# Side-chain changes in a nanobody directed at a Comamonas helix-turn-helix protein

The target is a helix-turn-helix protein from an unclassified Comamonas.

Target sequence: MQEKVAEKAAPTEKKTVGTPDRARIKRLVDAAAGKCHGGFRQLADVMEVHPQLISNWRNGLKTPSPEAQADLAQIAGQNALVAGLMAMIEKTDGNRKKRLQSAYRDWSAKAAANLEKMTSV

Starting nanobody (VHH), numbered sequentially along the chain: EVQLVESGGGLVQAGGSLRLFCAASGFTSSDYDIAWLRQAPGKRREWVALILPDGDTAYADSVKDRFTISRDNAKNTVSLQMNSLKPEDTAIYFCARLTGNNGVLWGQGTQVTVSS

Predicted complex (target, then binder):
Amino acid sequence: MQEKVAEKAAPTEKKTVGTPDRARIKRLVDAAAGKCHGGFRQLADVMEVHPQLISNWRNGLKTPSPEAQADLAQIAGQNALVAGLMAMIEKTDGNRKKRLQSAYRDWSAKAAANLEKMTSV
Amino acid sequence: EVQLVESGGGLVQAGGSLRLFCAASGFTSSDYDIAWLRQAPGKRREWVALILPDGDTAYADSVKDRFTISRDNAKNTVSLQMNSLKPEDTAIYFCARLTGNNGVLWGQGTQVTVSS
Repeated sequence: MQEKVAEKAAPTEKKTVGTPDRARIKRLVDAAAGKCHGGFRQLADVMEVHPQLISNWRNGLKTPSPEAQADLAQIAGQNALVAGLMAMIEKTDGNRKKRLQSAYRDWSAKAAANLEKMTSV
Repeated sequence: EVQLVESGGGLVQAGGSLRLFCAASGFTSSDYDIAWLRQAPGKRREWVALILPDGDTAYADSVKDRFTISRDNAKNTVSLQMNSLKPEDTAIYFCARLTGNNGVLWGQGTQVTVSS
């Protein structure tokens, strides 16, 4: 009888159902504000939201929507689509979350593989 | 400023082990996809390993079960543990940040040479 050497069921079965990564969101808000000469006030103007909402996001009192996290990422010079997808994955659970996590991993692996074709360096 | 710096390369005998490090500065590495790629003399660059913000990983078939990518958030570094090294693993190894807004951020590379 031959035992399969570990493979399967990656320990990626993380059960973080609906719990936002507050540290990442704070970093995202700070990065976006850092692109604004007027700091958090200008960020609020750019995003067309009240400055208190920016503060609430930064301090974990409210969680920005996936759309808002994508917007923050775009302002911060980060990948808006990835930030939006990560935010959606955070909000989901069960099989939907697993499918979205797999899609992200597969997309990322394909993106890494495509770097082979760029012949940079 | 934003950069990646690889270290830990060197000469090692076949069957040996080596650990590479990728130090990120100017950004938090756990917010991005980080990959290792390698380029052997006269060959195309090939991807080796990938780690996602949530800690999930992926590997090229040629290194699966021999190489392990991991992240140390306190040091803002990504590591590649390479075990059971073979001469065909000889290459310049690069780390790369994939999910930035303006393309890929590359490190300078670190040489790994596996002698028989």

All structures and changes in binding described here are computed predictions, not measurements.

## 1. Leu52Asn/Ala58Trp

In predicted binding, the Leu52Asn/Ala58Trp variant is severely impaired. In the starting CDR2, Leu52 rests against the target's Tyr104 and Arg105, while Ala58 grazes its Ala109. The variant has no reliable modelled placement, so its contacts are unknown. Lost hydrophobic surface at 52 or excess bulk at 58 could be responsible. The starting sequence remains the working design.

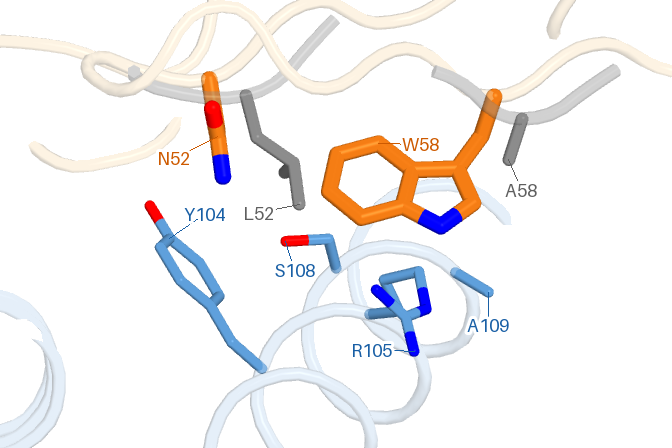
Leu52Asn/Ala58Trp, with old side chains in gray, new ones in orange, and target Tyr104, Arg105, Ser108 and Ala109 in blue. Only one of the repeated predictions is pictured each time, with dashes for its possible hydrogen bonds; a bond that most other predictions lack is treated as absent in the text.

## 2. Ser30Arg/Leu52Phe

Due to Ser30Arg/Leu52Phe, the modelled interaction is greatly undermined. Ser30 in CDR1 only skims target Arg27, and arginine there brings two positive charges together. Phe52 keeps the leucine's partners and adds target Ser108, but the binder shifts. Its Asp54 gains a salt bridge to target Arg105, while its Asp33, Trp47 and Leu50 lose packing along the same helix. Repulsion and crowding are both plausible causes.

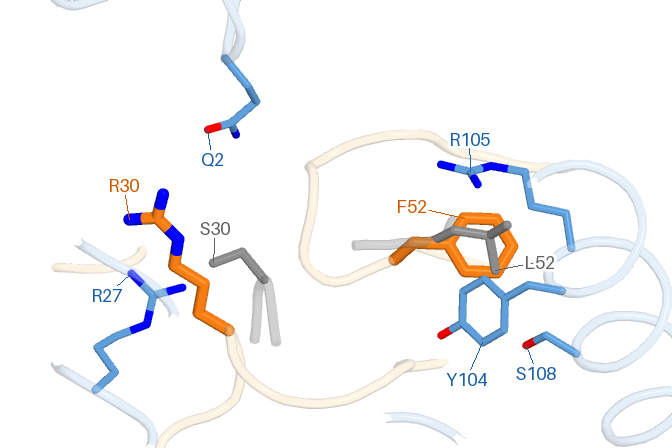
Ser30Arg/Leu52Phe with target Arg27, Tyr104, Arg105 and Ser108.

## 3. Pro53Lys

Assuming the binder acquires Pro53Lys, the complex is expected to be less stable. Pro53 in CDR2 touches both Met86 and Tyr104 of the target. Lysine retains only Met86, and binder Thr28 also parts from target Arg27. A compact ring probably suits this hydrophobic spot better than a flexible, charged chain, and may help shape the loop.

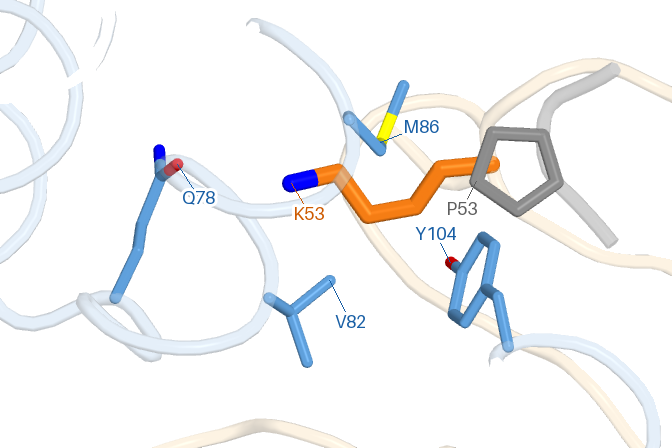
Pro53Lys with target Val82, Met86 and Tyr104.

## 4. Asp31Glu/Asp33Asn

If Asp31Glu/Asp33Asn is made in CDR1, predicted binding goes down sharply. Glu31 preserves the salt bridge to target Arg27. Asn33 still hydrogen-bonds to target Tyr104 and Ser108 but no longer lies against the tyrosine, and binder Thr28 loses its contact with Arg27. These modest differences hardly explain so large a drop. Length at 31 or charge at 33 may matter.

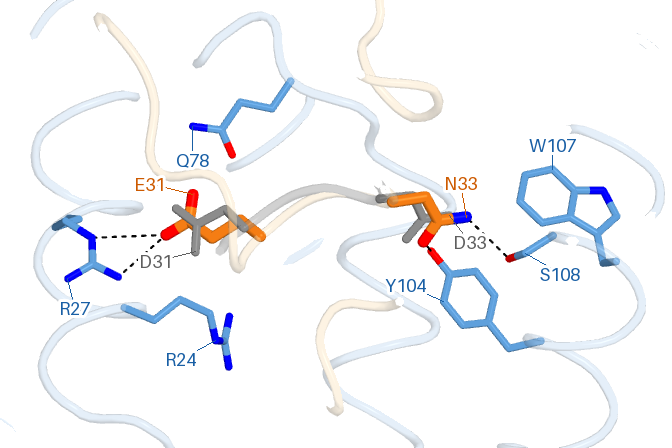
Asp31Glu/Asp33Asn with target Arg24, Arg27, Tyr104 and Ser108.

## 5. Asp33Tyr

The Asp33Tyr variant's engagement with the target is predicted to fade markedly. This single mutation replaces the small acid that hydrogen-bonds to target Tyr104 and Ser108 with a large, neutral aromatic group. No dependable binding geometry emerges, so it is only an inference that the ring cannot fit against the helix.

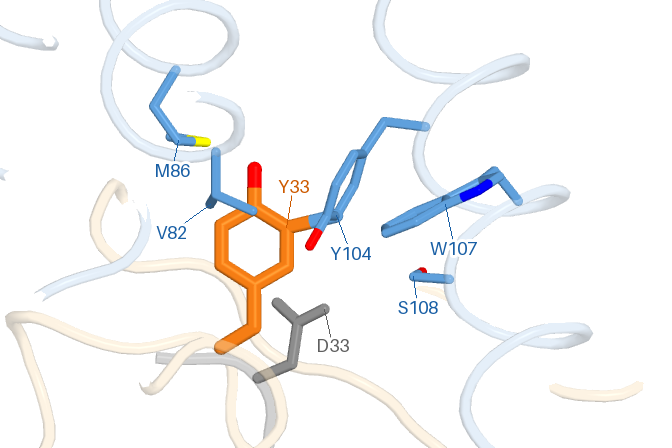
Asp33Tyr with target Tyr104, Trp107 and Ser108.

## 6. Asp33Tyr/Val104Leu

In terms of computed binding, the Asp33Tyr/Val104Leu variant is heavily impaired. Binder Val104, in CDR3, ordinarily meets target Leu115, but again the complex cannot be modelled with confidence. Since Asp33Tyr alone produces a large loss, little can be said of the leucine except that it offers no rescue.

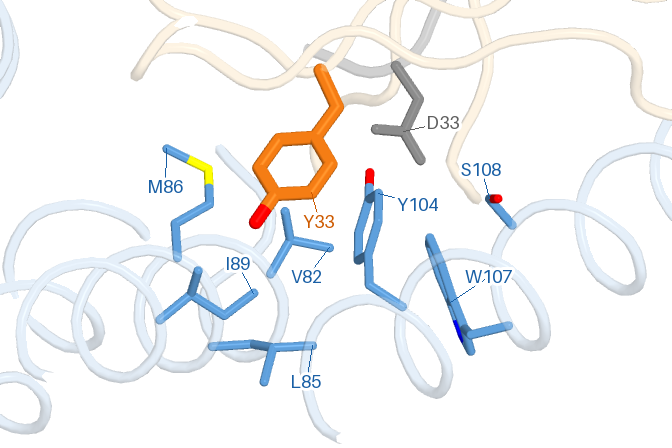
Asp33Tyr with target Val82, Met86, Tyr104, Trp107 and Ser108.

## 7. Asp33Glu/Asn101Asp

With Asp33Glu/Asn101Asp, the predicted strength of the interaction is essentially undisturbed. Glu33 keeps both the hydrogen bond and the packing with target Tyr104, though not the bond to Ser108. In CDR3, Asn101 lies against target loop residues Gly77 and Gln78, with a main-chain hydrogen bond to the glycine, whereas Asp101 makes no lasting contact. Unless the mutations offset each other, this suggests that position 33 accepts either acid and that the loop contact is dispensable. Neither mutation is kept.

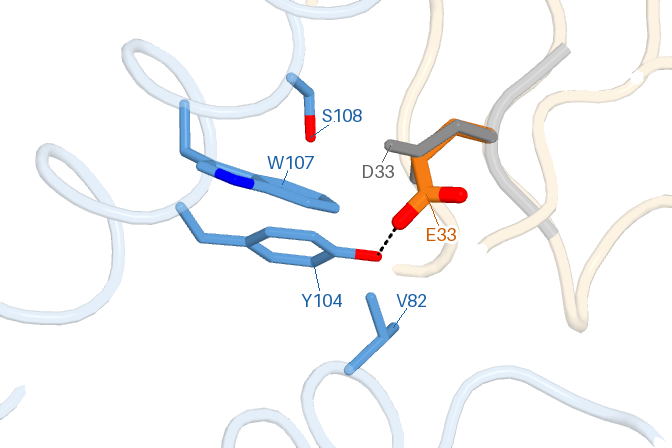
Asp33Glu with target Tyr104, Trp107 and Ser108.

## 8. Tyr32Asn/Val104Lys

Should the binder acquire Tyr32Asn/Val104Lys, the complex is predicted to be less stable. Position 32 in CDR1 loses a glancing contact with target Gln78. Lys104 still meets target Leu115, and binder Trp106 even gains target Met118. The contacts offer no clear explanation, though a charge beside leucine or the loss of an aromatic support for CDR1 could be costly.

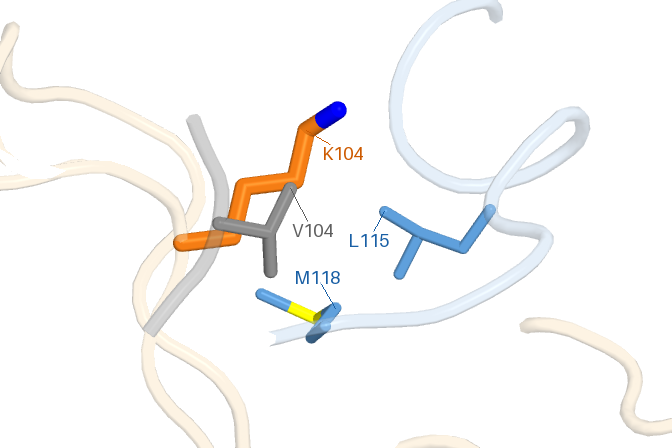
Val104Lys with target Leu115 and Met118.

## 9. Asp54Phe

If Asp54Phe is made in CDR2, predicted binding goes up. The aspartate scarcely reaches target Gln101, whereas phenylalanine settles against Met86, Ile89 and Glu90 on a target helix. The gain probably comes from covering hydrophobic surface, perhaps helped by removing a negative charge near Glu90. This variant becomes the working design.

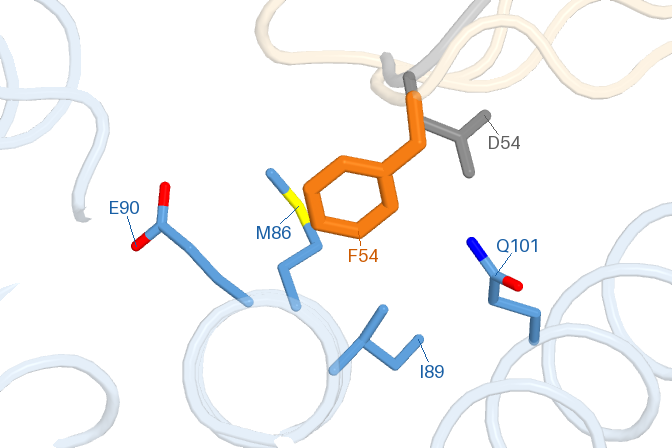
Asp54Phe with target Met86, Ile89, Glu90 and Gln101.

## 10. Thr28Leu/Asp56Glu

The Thr28Leu/Asp56Glu variant's engagement is expected to fade relative to the new working design. Leu28 touches target Arg27 as threonine does. Glu56 in CDR2 keeps the salt bridge to target Arg105 and adds packing against it, while binder Phe54 gains target Tyr104. The contacts do not account for the decline, and the pair is not retained.

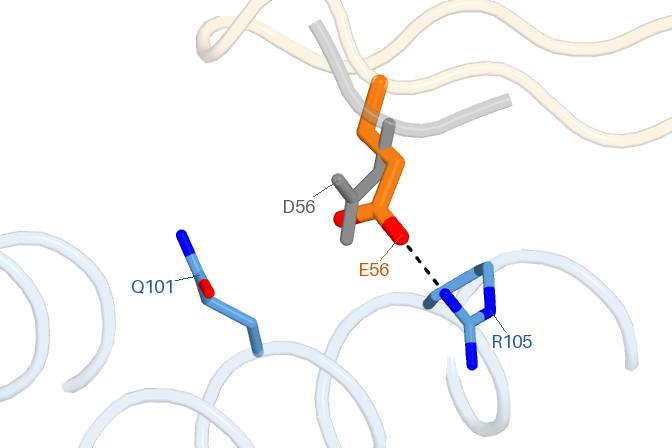
Asp56Glu with target Gln101 and Arg105.

## 11. Asp31Glu/Leu50Tyr

As for predicted binding, the Asp31Glu/Leu50Tyr variant is greatly impaired. Glu31 maintains the working design's contact with target Arg24 and salt bridge to Arg27. Leu50 in CDR2 sits over the target's small Ser108 and Ala109, while tyrosine meets Ser108 and Ala112. The binder shifts, its Trp47 and Leu98 leaving target Ala113 and Ala112 respectively, although Trp47 and Phe54 find new partners. The ring may be too large for this close approach, but Asp31Glu, now present in two large losses, could share the blame.

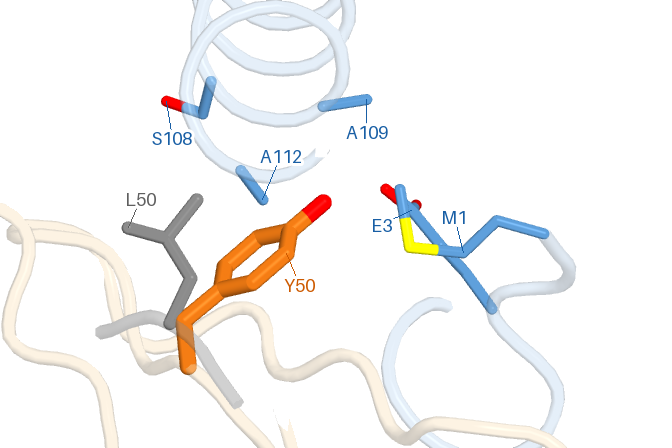
Leu50Tyr with target Ser108, Ala109 and Ala112.

## 12. Thr28Val/Leu52Ile

Due to Thr28Val/Leu52Ile, the modelled interaction is reinforced. Val28 stays against target Arg27, and Ile52 holds target Tyr104 and Arg105 while giving up the leucine's current contact with Ser108. Binder Phe54 adds target Gln101 and Tyr104, and binder Asp56 lies closer along Arg105. However, binder Trp47 loses a backbone hydrogen bond to target Glu116, and binder Thr99 leaves target Trp107.

Both mutations roughly conserve size, so a subtly better fit is plausible, though neither can be credited separately. Both join Phe54 in the working design.

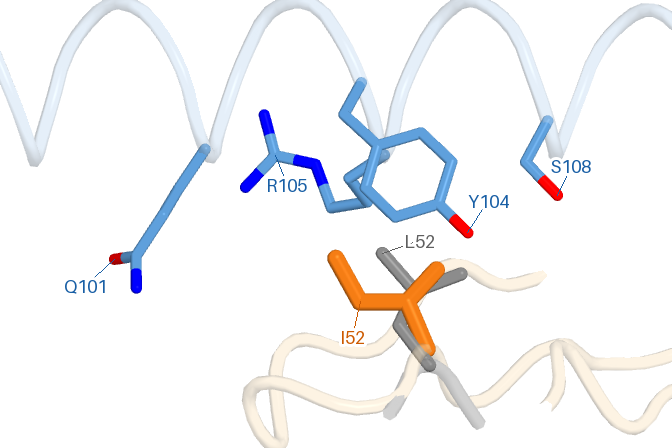
Leu52Ile with target Gln101, Tyr104, Arg105 and Ser108.

## 13. Ile52Arg/Val104Phe

Assuming the binder takes on Ile52Arg/Val104Phe, the complex is expected to be less stable. Arg52 hydrogen-bonds to target Ser108 and the backbone of Arg105 but abandons target Tyr104. Binder Phe104 spans target Leu115 and Met118. The nanobody now sits in a different orientation, suggesting that these new contacts come at the expense of a better overall fit.

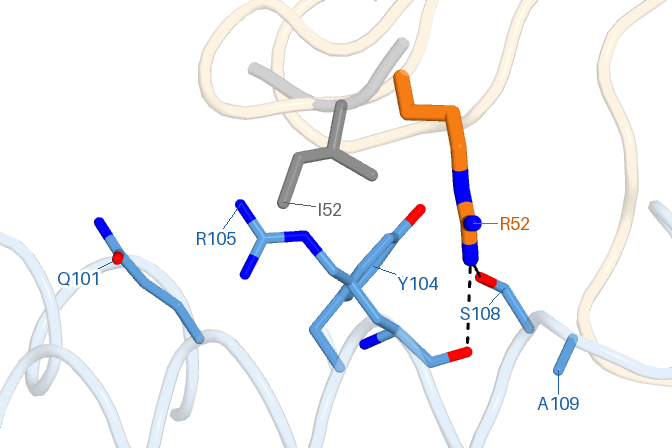
Ile52Arg with target Tyr104, Arg105 and Ser108.

## 14. Ser29Val/Asp56Asn

If Ser29Val/Asp56Asn is introduced, computed binding goes up. Position 29 in CDR1 has no persistent target contact before or after. Asn56 forfeits the salt bridge but stays against target Arg105, which gains packing from binder Leu50 and a hydrogen bond from the backbone of binder Thr57. Nearby, the binder's Phe54 picks up target Glu90 and its Pro53 releases target Tyr104.

The new arrangement around Arg105 may repay the lost charge pair, or Val29 may help indirectly by shaping CDR1. Both mutations enter the working design.

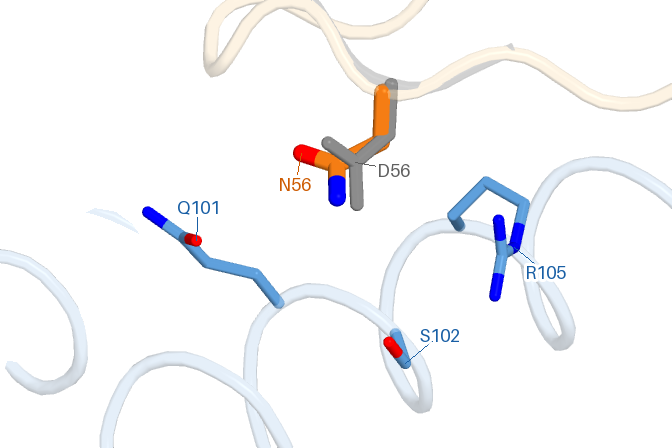
Asp56Asn with target Gln101, Ser102 and Arg105.

## 15. Asp31Ser/Thr99Ala

The Asp31Ser/Thr99Ala variant's engagement is predicted to fade steeply. Asp31 rests against target Arg24 and pairs with Arg27, whereas serine merely brushes them and Met86. Ala99 in CDR3 retains target Val82, and binder Arg45 gains a contact with target Glu116. The missing salt bridge is the likeliest cause, although the mutations are not tested apart.

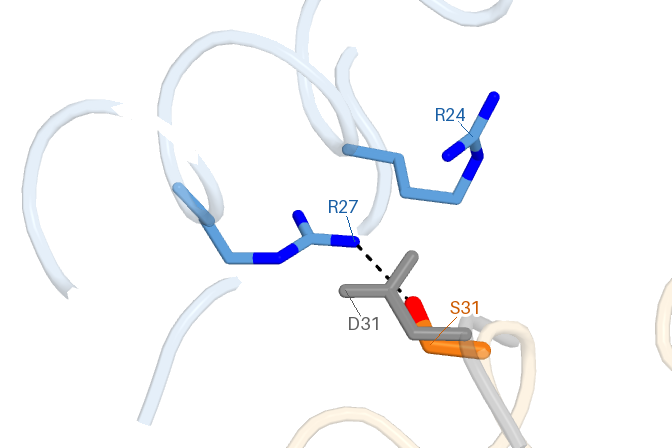
Asp31Ser with target Arg24 and Arg27.

## 16. Gly100Asn

In predicted binding, the Gly100Asn variant is about unchanged. This CDR3 glycine lies at the fringe of target Asn79, and asparagine makes only faint contact with Gly77, Gln78 and Asn79. Binder Pro53 regains target Tyr104, while binder Asn101 loses its hydrogen bond to the Gly77 backbone. The added side chain seems to find little to hold, and it is not kept.

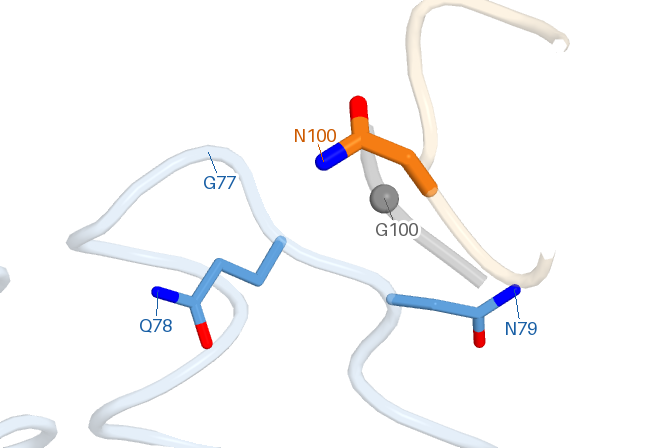
Gly100Asn with target Gly77, Gln78 and Asn79.

## The resulting nanobody

The best overall is design 14, which carries Thr28Val/Ser29Val/Leu52Ile/Asp54Phe/Asp56Asn. It is predicted to bind far better than the starting nanobody, through a confidently modelled interface.

Final sequence: EVQLVESGGGLVQAGGSLRLFCAASGFVVSDYDIAWLRQAPGKRREWVALIIPFGNTAYADSVKDRFTISRDNAKNTVSLQMNSLKPEDTAIYFCARLTGNNGVLWGQGTQVTVSS

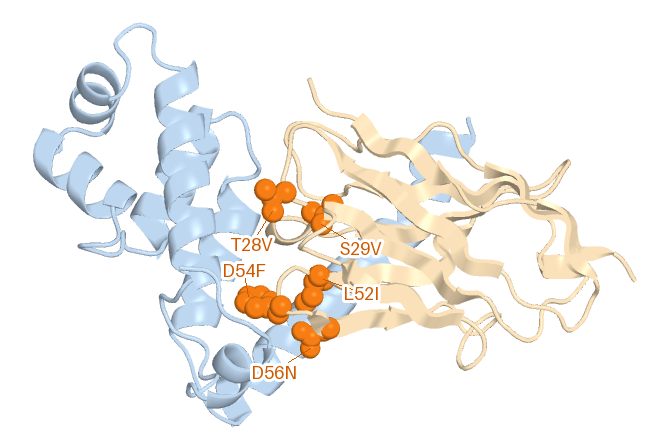
The final complex, with the target in pale blue, the binder in pale orange and side chains that differ from the start as orange spheres.

## What this target wants from a binder

The predictions favor a hydrophobic CDR2 fitted against the target's helices. The clearest gain is an aromatic ring at binder position 54, covering target Met86 and Ile89. Beside it they favor proline at 53 and, judging from paired mutations, medium aliphatic chains at 50 and 52 along target Tyr104 to Ala109. Binder position 56 can meet target Arg105 without a negative charge, and valines at 28 and 29 accompany gains. The binder's Leu37, Trp47, Leu98, Val104 and Trp106 extend the nonpolar surface over target Ala112, Ala113 and Leu115.

In CDR1, the predictions favor acids: aspartate at 31, facing target Arg24 and Arg27, and aspartate or perhaps glutamate at 33, bonded to target Tyr104. They argue directly against tyrosine at binder position 33 and lysine at 53. With less certainty, since the mutations come in pairs, they also disfavor positive charge at binder positions 30, 52 and 104, aromatic bulk at 50 and 52, asparagine at 33 and 52, and either lengthening or removing the acid at 31.